Changing a minibinder against a DUF3310 protein

The target is a bacterial DUF3310 domain-containing protein.

Target sequence: MKRDSKKIHSVPKDFPVTAHLSAVAGAQPKMGLIEEDGKFYAPGTSPSEVIAAFGICDDLASQMVPYCQRKLALFNGDKEATLKAALKGLLAKGWCTDEQCFWIMHRVVDELKWSVDERNWRF

Starting binder sequence: MIIDENEPMTRANVAYMLDVADDFKYLAESPEVKKAENAIFEAYKAGDYEKAAELLREEYRRLKALEAQ

This is the structural model for those sequences.
């Protein structure tokens, strides 16, 4: 495996990183730590895992931009309805965590420069 | 999403299948669609973009043929 940890600095600080162990949900902390470059990480949080997840989510976001532009006509220009439907579709695929789906859609809003209220499309 | 059969599939086009329900609403929940979507996404995650594009193209043709019935 190539040493992808050098790319961690390109991952935005707002990209969600969630340990599979979850410190909150009462999950048993039985999973072993992942060692990378002499440091130990909860599963899901190692630099290689974060870089891989970000690469997928970044690419998905870039494709959701033209997708949302195309779908806007179906909602008669209602940007918030368009985003809500897109988020629903993305969540239904189960490809990403919910937090990653939210990050993707915020990225879409930012790239399209849509002036929208998060409370009206994020559910 | 509209797939142009005359254009080569690229990495950027693979994820346009994100919402098969967009183009084929009544088929989105079938077990066959879900299985195909997952296979495409697994190839995409693995970086095998040519395989993902092949699987996407095959699935799109299958769904298009079903819609024509």
């Amino acid at each position: 495996m190539k040493r992808d940890s050098k790319k961690i600095h390109s991952v935005p600080k707002d990209f969600p990183v969630t340990a599979h162990l979850s410190a909150v949900a009462g999950a048993q902390p039985k999973m072993g730590l992942i060692e990378e470059d002499g440091k130990f990480y909860a599963p899901g949080t190692s630099p290689s895992e974060v870089i891989a997840a970000f690469g997928i989510c970044d690419d998905l976001a870039s494709q959701m931009v033209p997708y949302c532009q195309r779908k806007l006509a179906l909602f008669n220009g209602d940007k918030e309805a368009t985003l809500k439907a897109a988020l629903k579709g993305l969540l239904a695929k189960g490809w990403c965590t919910d937090e990653q789906c939210f990050w993707i859609m915020h990225r879409v809003v930012d790239e399209l420069k849509w002036s929208v209220d998060e409370r009206n499309w994020r559910f | 999403m509209i797939i142009d059969e005359n254009e080569p599939m690229t990495r950027a086009n693979v994820a346009y299948m994100l919402d098969v329900a967009d183009d084929f609403k009544y088929l989105a929940e079938s077990p066959e669609v879900k299985k195909a979507e997952n296979a495409i996404f697994e190839a995409y995650k693995a970086g095998d973009y040519e395989k993902a594009a092949e699987l996407l193209r095959e699935e799109y043709r299958r769904l298009k043929a079903l819609e024509a019935q």

All structures here are computed rather than measured, as is every verdict on whether a change strengthens binding, weakens it or leaves it alone.

In round 1, what does Phe41Val do to the binder? Phe41, on its second helix, rests against the target's Ile56 and Trp95.

Prediction: The change is predicted to be very harmful, and the variant has no reliable bound position. Valine is also hydrophobic, but probably too short to fill the space the ring occupies between these target residues.

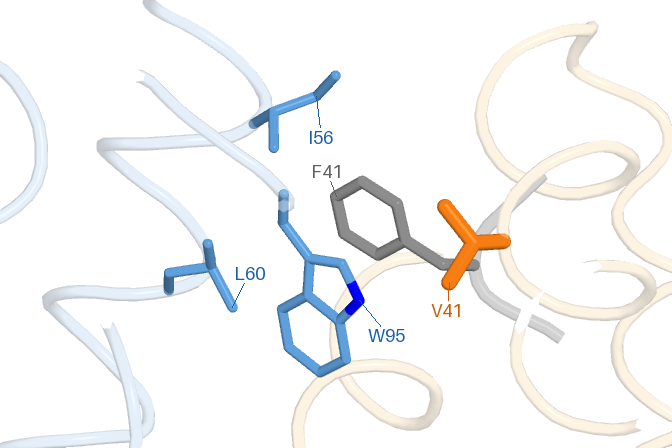
Phe41Val is shown with the old side chain in gray, the new one in orange, and target Ile56, Leu60 and Trp95 in blue. Dashes in these pictures mark polar contacts in a single prediction; a bond that most other predictions lack is treated as absent in the text.

How do Ala15Leu and Tyr44Leu fare together in round 2? Ala15, on the binder's first helix, touches target Gln63 and hydrogen-bonds to it through the backbone. Tyr44, on the second, lies against target Ile56 and Asp59 and hydrogen-bonds to the latter.

Prediction: The pair scores far below the starting design, with no trustworthy complex. Leucine may crowd position 15, and it cannot supply tyrosine's hydrogen bond at 44, but either change could be responsible.

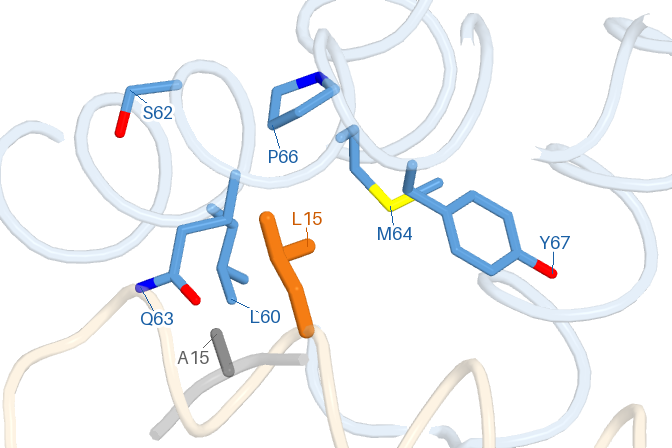
Ala15Leu is overlaid on the earlier design's pose, with target Leu60, Ser62, Gln63, Met64, Pro66 and Tyr67.

What follows from Leu18Gln with Tyr44His in round 3? Leu18, on the binder's first helix, contacts target Met64, while Tyr44 meets target Ile56 and Asp59.

Prediction: Predicted binding is greatly reduced, and the binder's placement is uncertain. Both new side chains are more polar, but their separate effects cannot be read from this pair.

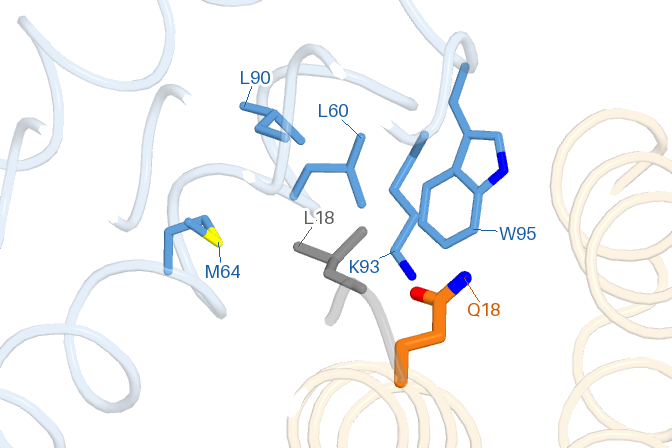
Leu18Gln is overlaid on the earlier pose, with target Leu60, Met64, Leu90, Lys93 and Trp95.

What is the effect of Phe24Leu in round 4? This residue of the binder's first helix has no consistent contact with the target.

Prediction: The variant ranks worse and yields no dependable complex. Contacts do not explain this; the ring may support the binder's own fold.

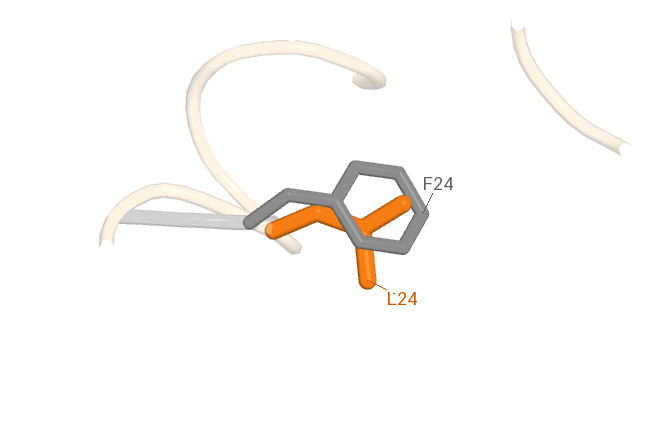
Phe24Leu is shown with no target residue near enough to draw.

What does Tyr44Val do on its own in round 5? The binder's tyrosine touches target Ile56 and hydrogen-bonds to target Asp59.

Prediction: Predicted affinity falls, and no clear binding position emerges. Valine lacks tyrosine's reach and hydroxyl group and is less suited to a helix, any of which could matter.

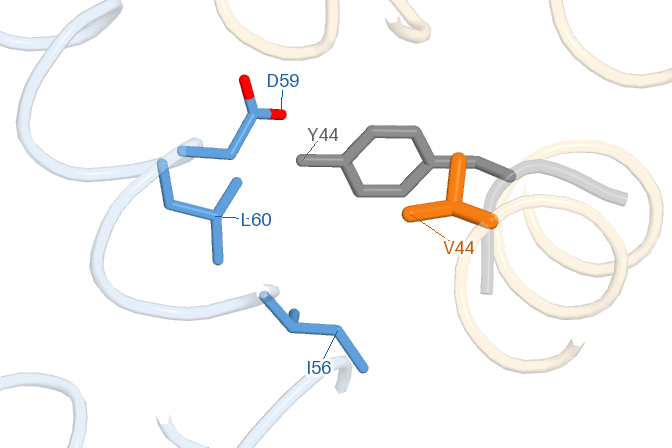
Tyr44Val appears beside target Ile56, Asp59 and Leu60.

How does the binder respond to Val14Ala with Phe41Ile in round 6? Val14, on its first helix, grazes target Gln63, and Phe41 sits against target Ile56 and Trp95.

Prediction: It ranks far worse and cannot be placed reliably. Losing the ring at 41 is a plausible cause, given round 1, though Val14Ala may contribute.

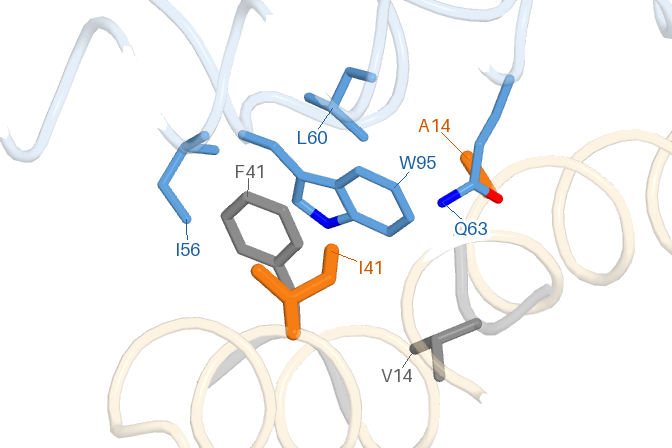
Val14Ala and Phe41Ile are overlaid on the earlier pose, with target Ile56, Leu60, Gln63 and Trp95.

What comes of Lys45Tyr in round 7? Lys45, on the binder's second helix, only brushes target Ile56.

Prediction: The change is predicted to be helpful, and this variant becomes the working design. Tyr45 lies against target Ile56, Asp59 and Leu60 and hydrogen-bonds to Asp59. A ring tipped with a hydroxyl probably suits this mix of hydrophobic and acidic residues. Elsewhere, binder Asn38 gains a hydrogen bond to target Trp95, while binder Tyr44 loses its packing against Ile56.

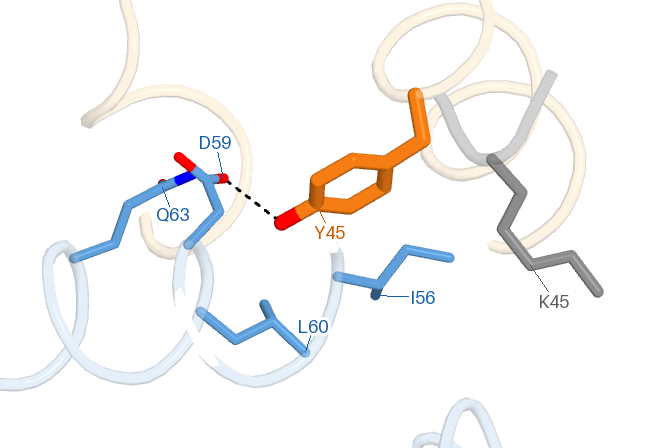
Lys45Tyr appears with target Ile56, Asp59, Leu60 and Gln63.

With Tyr45 in place, what does Tyr44Leu do in round 8? Binder Tyr44 now makes only glancing contact with target Asp59 and Gln63.

Prediction: The variant scores far below the working design, with no credible bound arrangement. Such light contacts do not account for so large a loss, but the new tyrosine apparently does not make its neighbor dispensable.

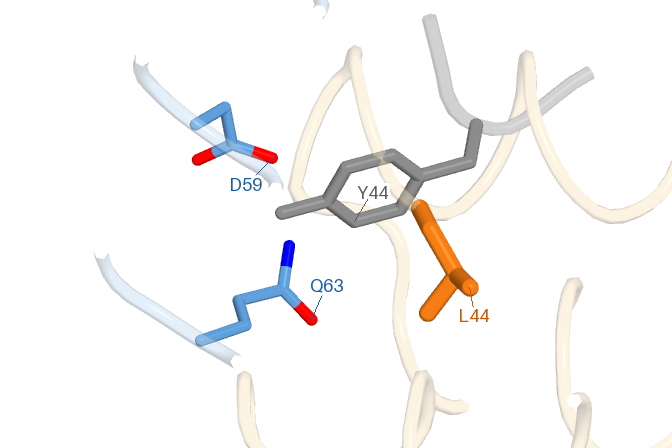
Tyr44Leu is shown near target Asp59 and Gln63.

How do Met17Leu and Leu18Gln, both on the binder's first helix, fare in round 9? Met17 rests on target Trp95, and Leu18 now contacts target Met64, Tyr67, Gly89 and Lys93.

Prediction: Predicted binding is improved, and both changes are kept. Leu17 still meets Trp95. Gln18 packs against Met64, Tyr67 and Gly89, and hydrogen-bonds to Lys93 and the backbone of target Ala86. Those polar partners may let an amide fit this partly hydrophobic site, though neither change can be credited alone. The result also suggests that Tyr44His drives the loss in round 3, although the surrounding sequence differs.

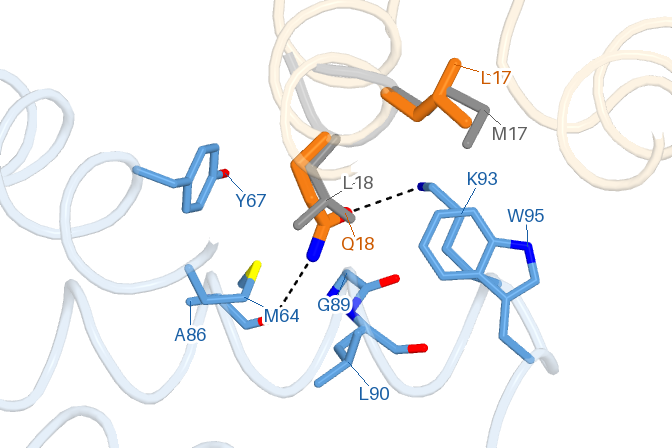
Leu18Gln and Met17Leu appear with target Met64, Tyr67, Ala86, Gly89, Leu90, Lys93 and Trp95.

What happens with Ala21Leu in round 10? Ala21, on the binder's first helix, lightly touches target Lys93.

Prediction: Predicted affinity falls sharply. Leu21 finds no lasting target contact, binder Val14 and Leu17 both come away from target Trp95, and Val14 loses its backbone hydrogen bond to target Gln63. The extra bulk may shift the first helix out of position.

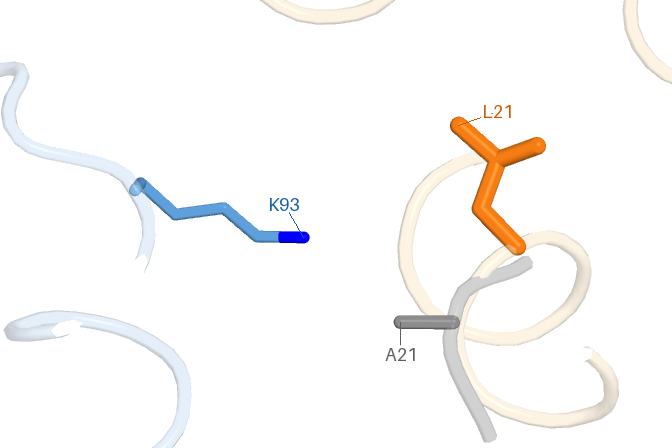
Ala21Leu is shown beside target Lys93.

What do Arg11Ala and Tyr44Arg do in round 11? In the working design, loop residue Arg11 has no stable target contact, and Tyr44 hydrogen-bonds to target Gln63.

Prediction: The pair is predicted to be very harmful, leaving the binding position unresolved. Earlier single changes at 44 make the missing tyrosine the likelier cause, without clearing Arg11Ala.

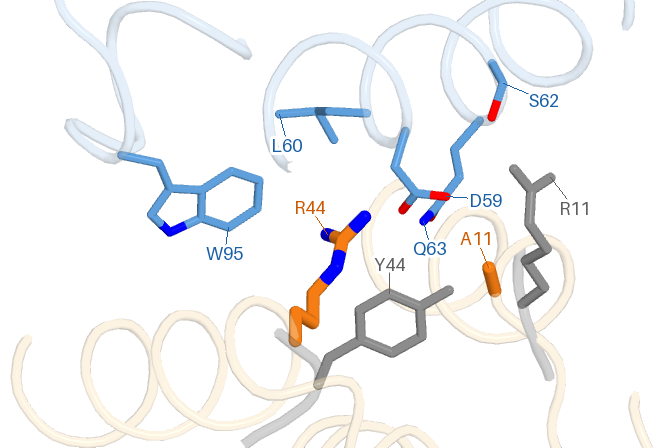
Tyr44Arg and Arg11Ala are overlaid on the earlier pose, with target Asp59, Leu60, Ser62, Gln63 and Trp95.

How does Asn38Phe fare in round 12? Asn38, on the binder's second helix, hydrogen-bonds to target Trp95.

Prediction: The variant ranks far worse. Phe38 lies against Trp95 but cannot make the hydrogen bond, and binder Lys34 loses its own to the backbone of target Ala92. A small polar partner for the tryptophan seems more valuable here than added hydrophobic surface.

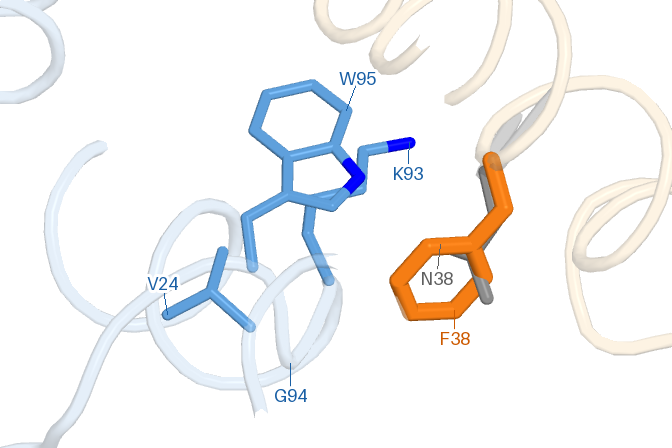
Asn38Phe appears with target Val24, Lys93, Gly94 and Trp95.

What results from Ala12Lys with Leu17Pro in round 13? Ala12, in a binder loop, has no regular target partner at this stage, while Leu17 leans on target Trp95.

Prediction: Predicted binding is much reduced, and the modelled complex is unreliable. Proline lacks the backbone hydrogen used in helical bonding and may distort the first helix, though its effect is not isolated from the lysine's.

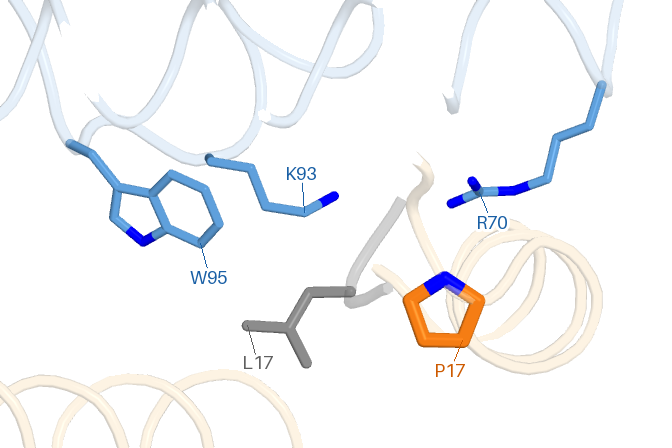
Leu17Pro is overlaid on the earlier pose, with target Arg70, Lys93 and Trp95.

What about Glu37Val with Tyr45Arg, both on the binder's second helix, in round 14? Glu37 lies against target Lys93 in a salt bridge. Tyr45 contacts target Ile56 and Asp59, hydrogen-bonding to the latter.

Prediction: The pair scores far below the working design and has no well-defined placement. Valine cannot form the salt bridge, and arginine, although it could pair with Asp59, may replace the ring's packing poorly. Either could explain the drop.

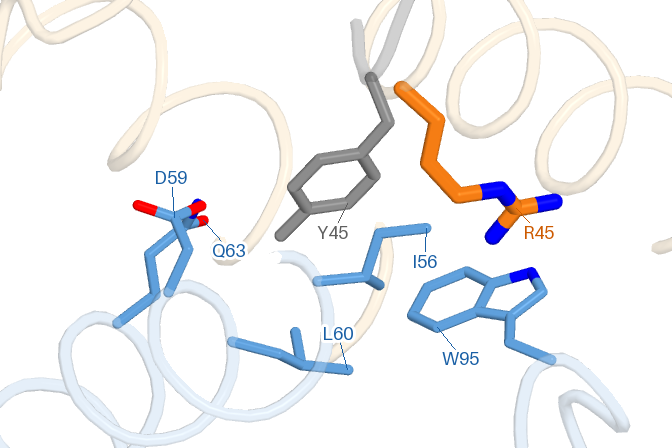
Tyr45Arg is overlaid on the earlier pose, with target Ile56, Asp59, Leu60, Gln63 and Trp95.

How do Ile2Lys and Gln18Phe affect the binder in round 15? Ile2 sits in a loop without persistent target contact. Gln18 touches target Met64, Tyr67 and Gly89 and hydrogen-bonds to the target's Lys93 and Ala86 backbone.

Prediction: Predicted affinity rises, and both changes join the working design. Phe18 gives up the hydrogen bonds but keeps the packing and extends it to target Leu90, Lys93 and Trp95. Lys2 has no regular target contact either, so better filling of this largely hydrophobic pocket is the likely reason, though Gln18Phe is not tested alone.

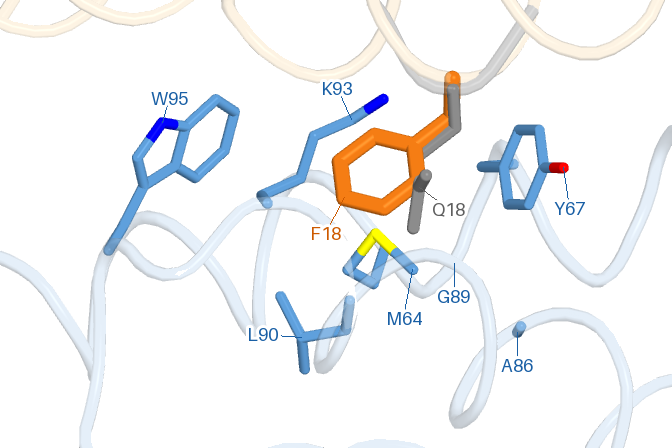
Gln18Phe appears with target Met64, Tyr67, Ala86, Gly89, Leu90, Lys93 and Trp95.

What do Phe41Ile and Tyr44Trp do in round 16? Binder Phe41 rests against target Ile56 and Trp95, and binder Tyr44 hydrogen-bonds to target Gln63.

Prediction: The variant ranks far worse. Ile41 reaches Trp95 but not Ile56, and Trp44 lies on target Asp59 in place of bonding to Gln63. Binder Arg11 gains a salt bridge to Asp59, but binder Tyr45 loses its packing and hydrogen bond there, and binder Val14 leaves target Leu60. The bulky tryptophan may displace Tyr45 while isoleucine underfills its site.

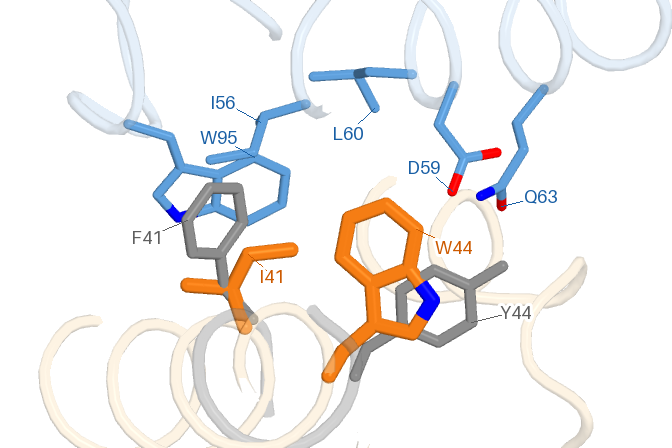
Tyr44Trp and Phe41Ile appear with target Ile56, Asp59, Leu60, Gln63 and Trp95.

The best design overall comes from round 15 and carries Ile2Lys, Met17Leu, Leu18Phe and Lys45Tyr. It ranks far better than the start, and its interface is predicted with confidence.

Final binder sequence: MKIDENEPMTRANVAYLFDVADDFKYLAESPEVKKAENAIFEAYYAGDYEKAAELLREEYRRLKALEAQ

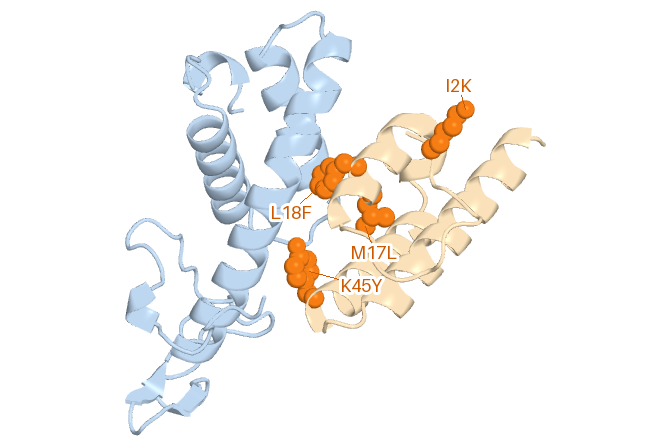
The final complex shows the target in pale blue and the binder in pale orange, with side chains that differ from the start as orange spheres.

Against this target, the predictions favor a binder with an aromatic, hydrophobic center. Phe18 fills the pocket lined by target Met64, Tyr67, Leu90 and Trp95, Leu17 rests on Trp95, and Phe41 spans target Ile56 and Trp95. Tyrosine is favored at both 45, where it covers target Ile56 and Leu60 and bonds to Asp59, and 44, where it bonds to target Gln63.

Polar contacts surround this center in the model. Binder Asn38 bonds to target Trp95, binder Lys34 to the target backbone at Ala92 and Lys93, and the binder backbone at 14 and 15 to target Gln63. The binder's acidic Asp19, Asp22 and Glu37 pair with target Arg70, Lys71 and Lys93 respectively, though no round isolates these salt bridges.

The predictions argue against smaller branched residues at binder position 41, replacing Tyr44, and hydrophobic bulk at 21 or 38. Proline at 17 is suspect, though tried only in a pair. They also favor keeping Phe24, which shows that a residue can matter without steadily touching the target.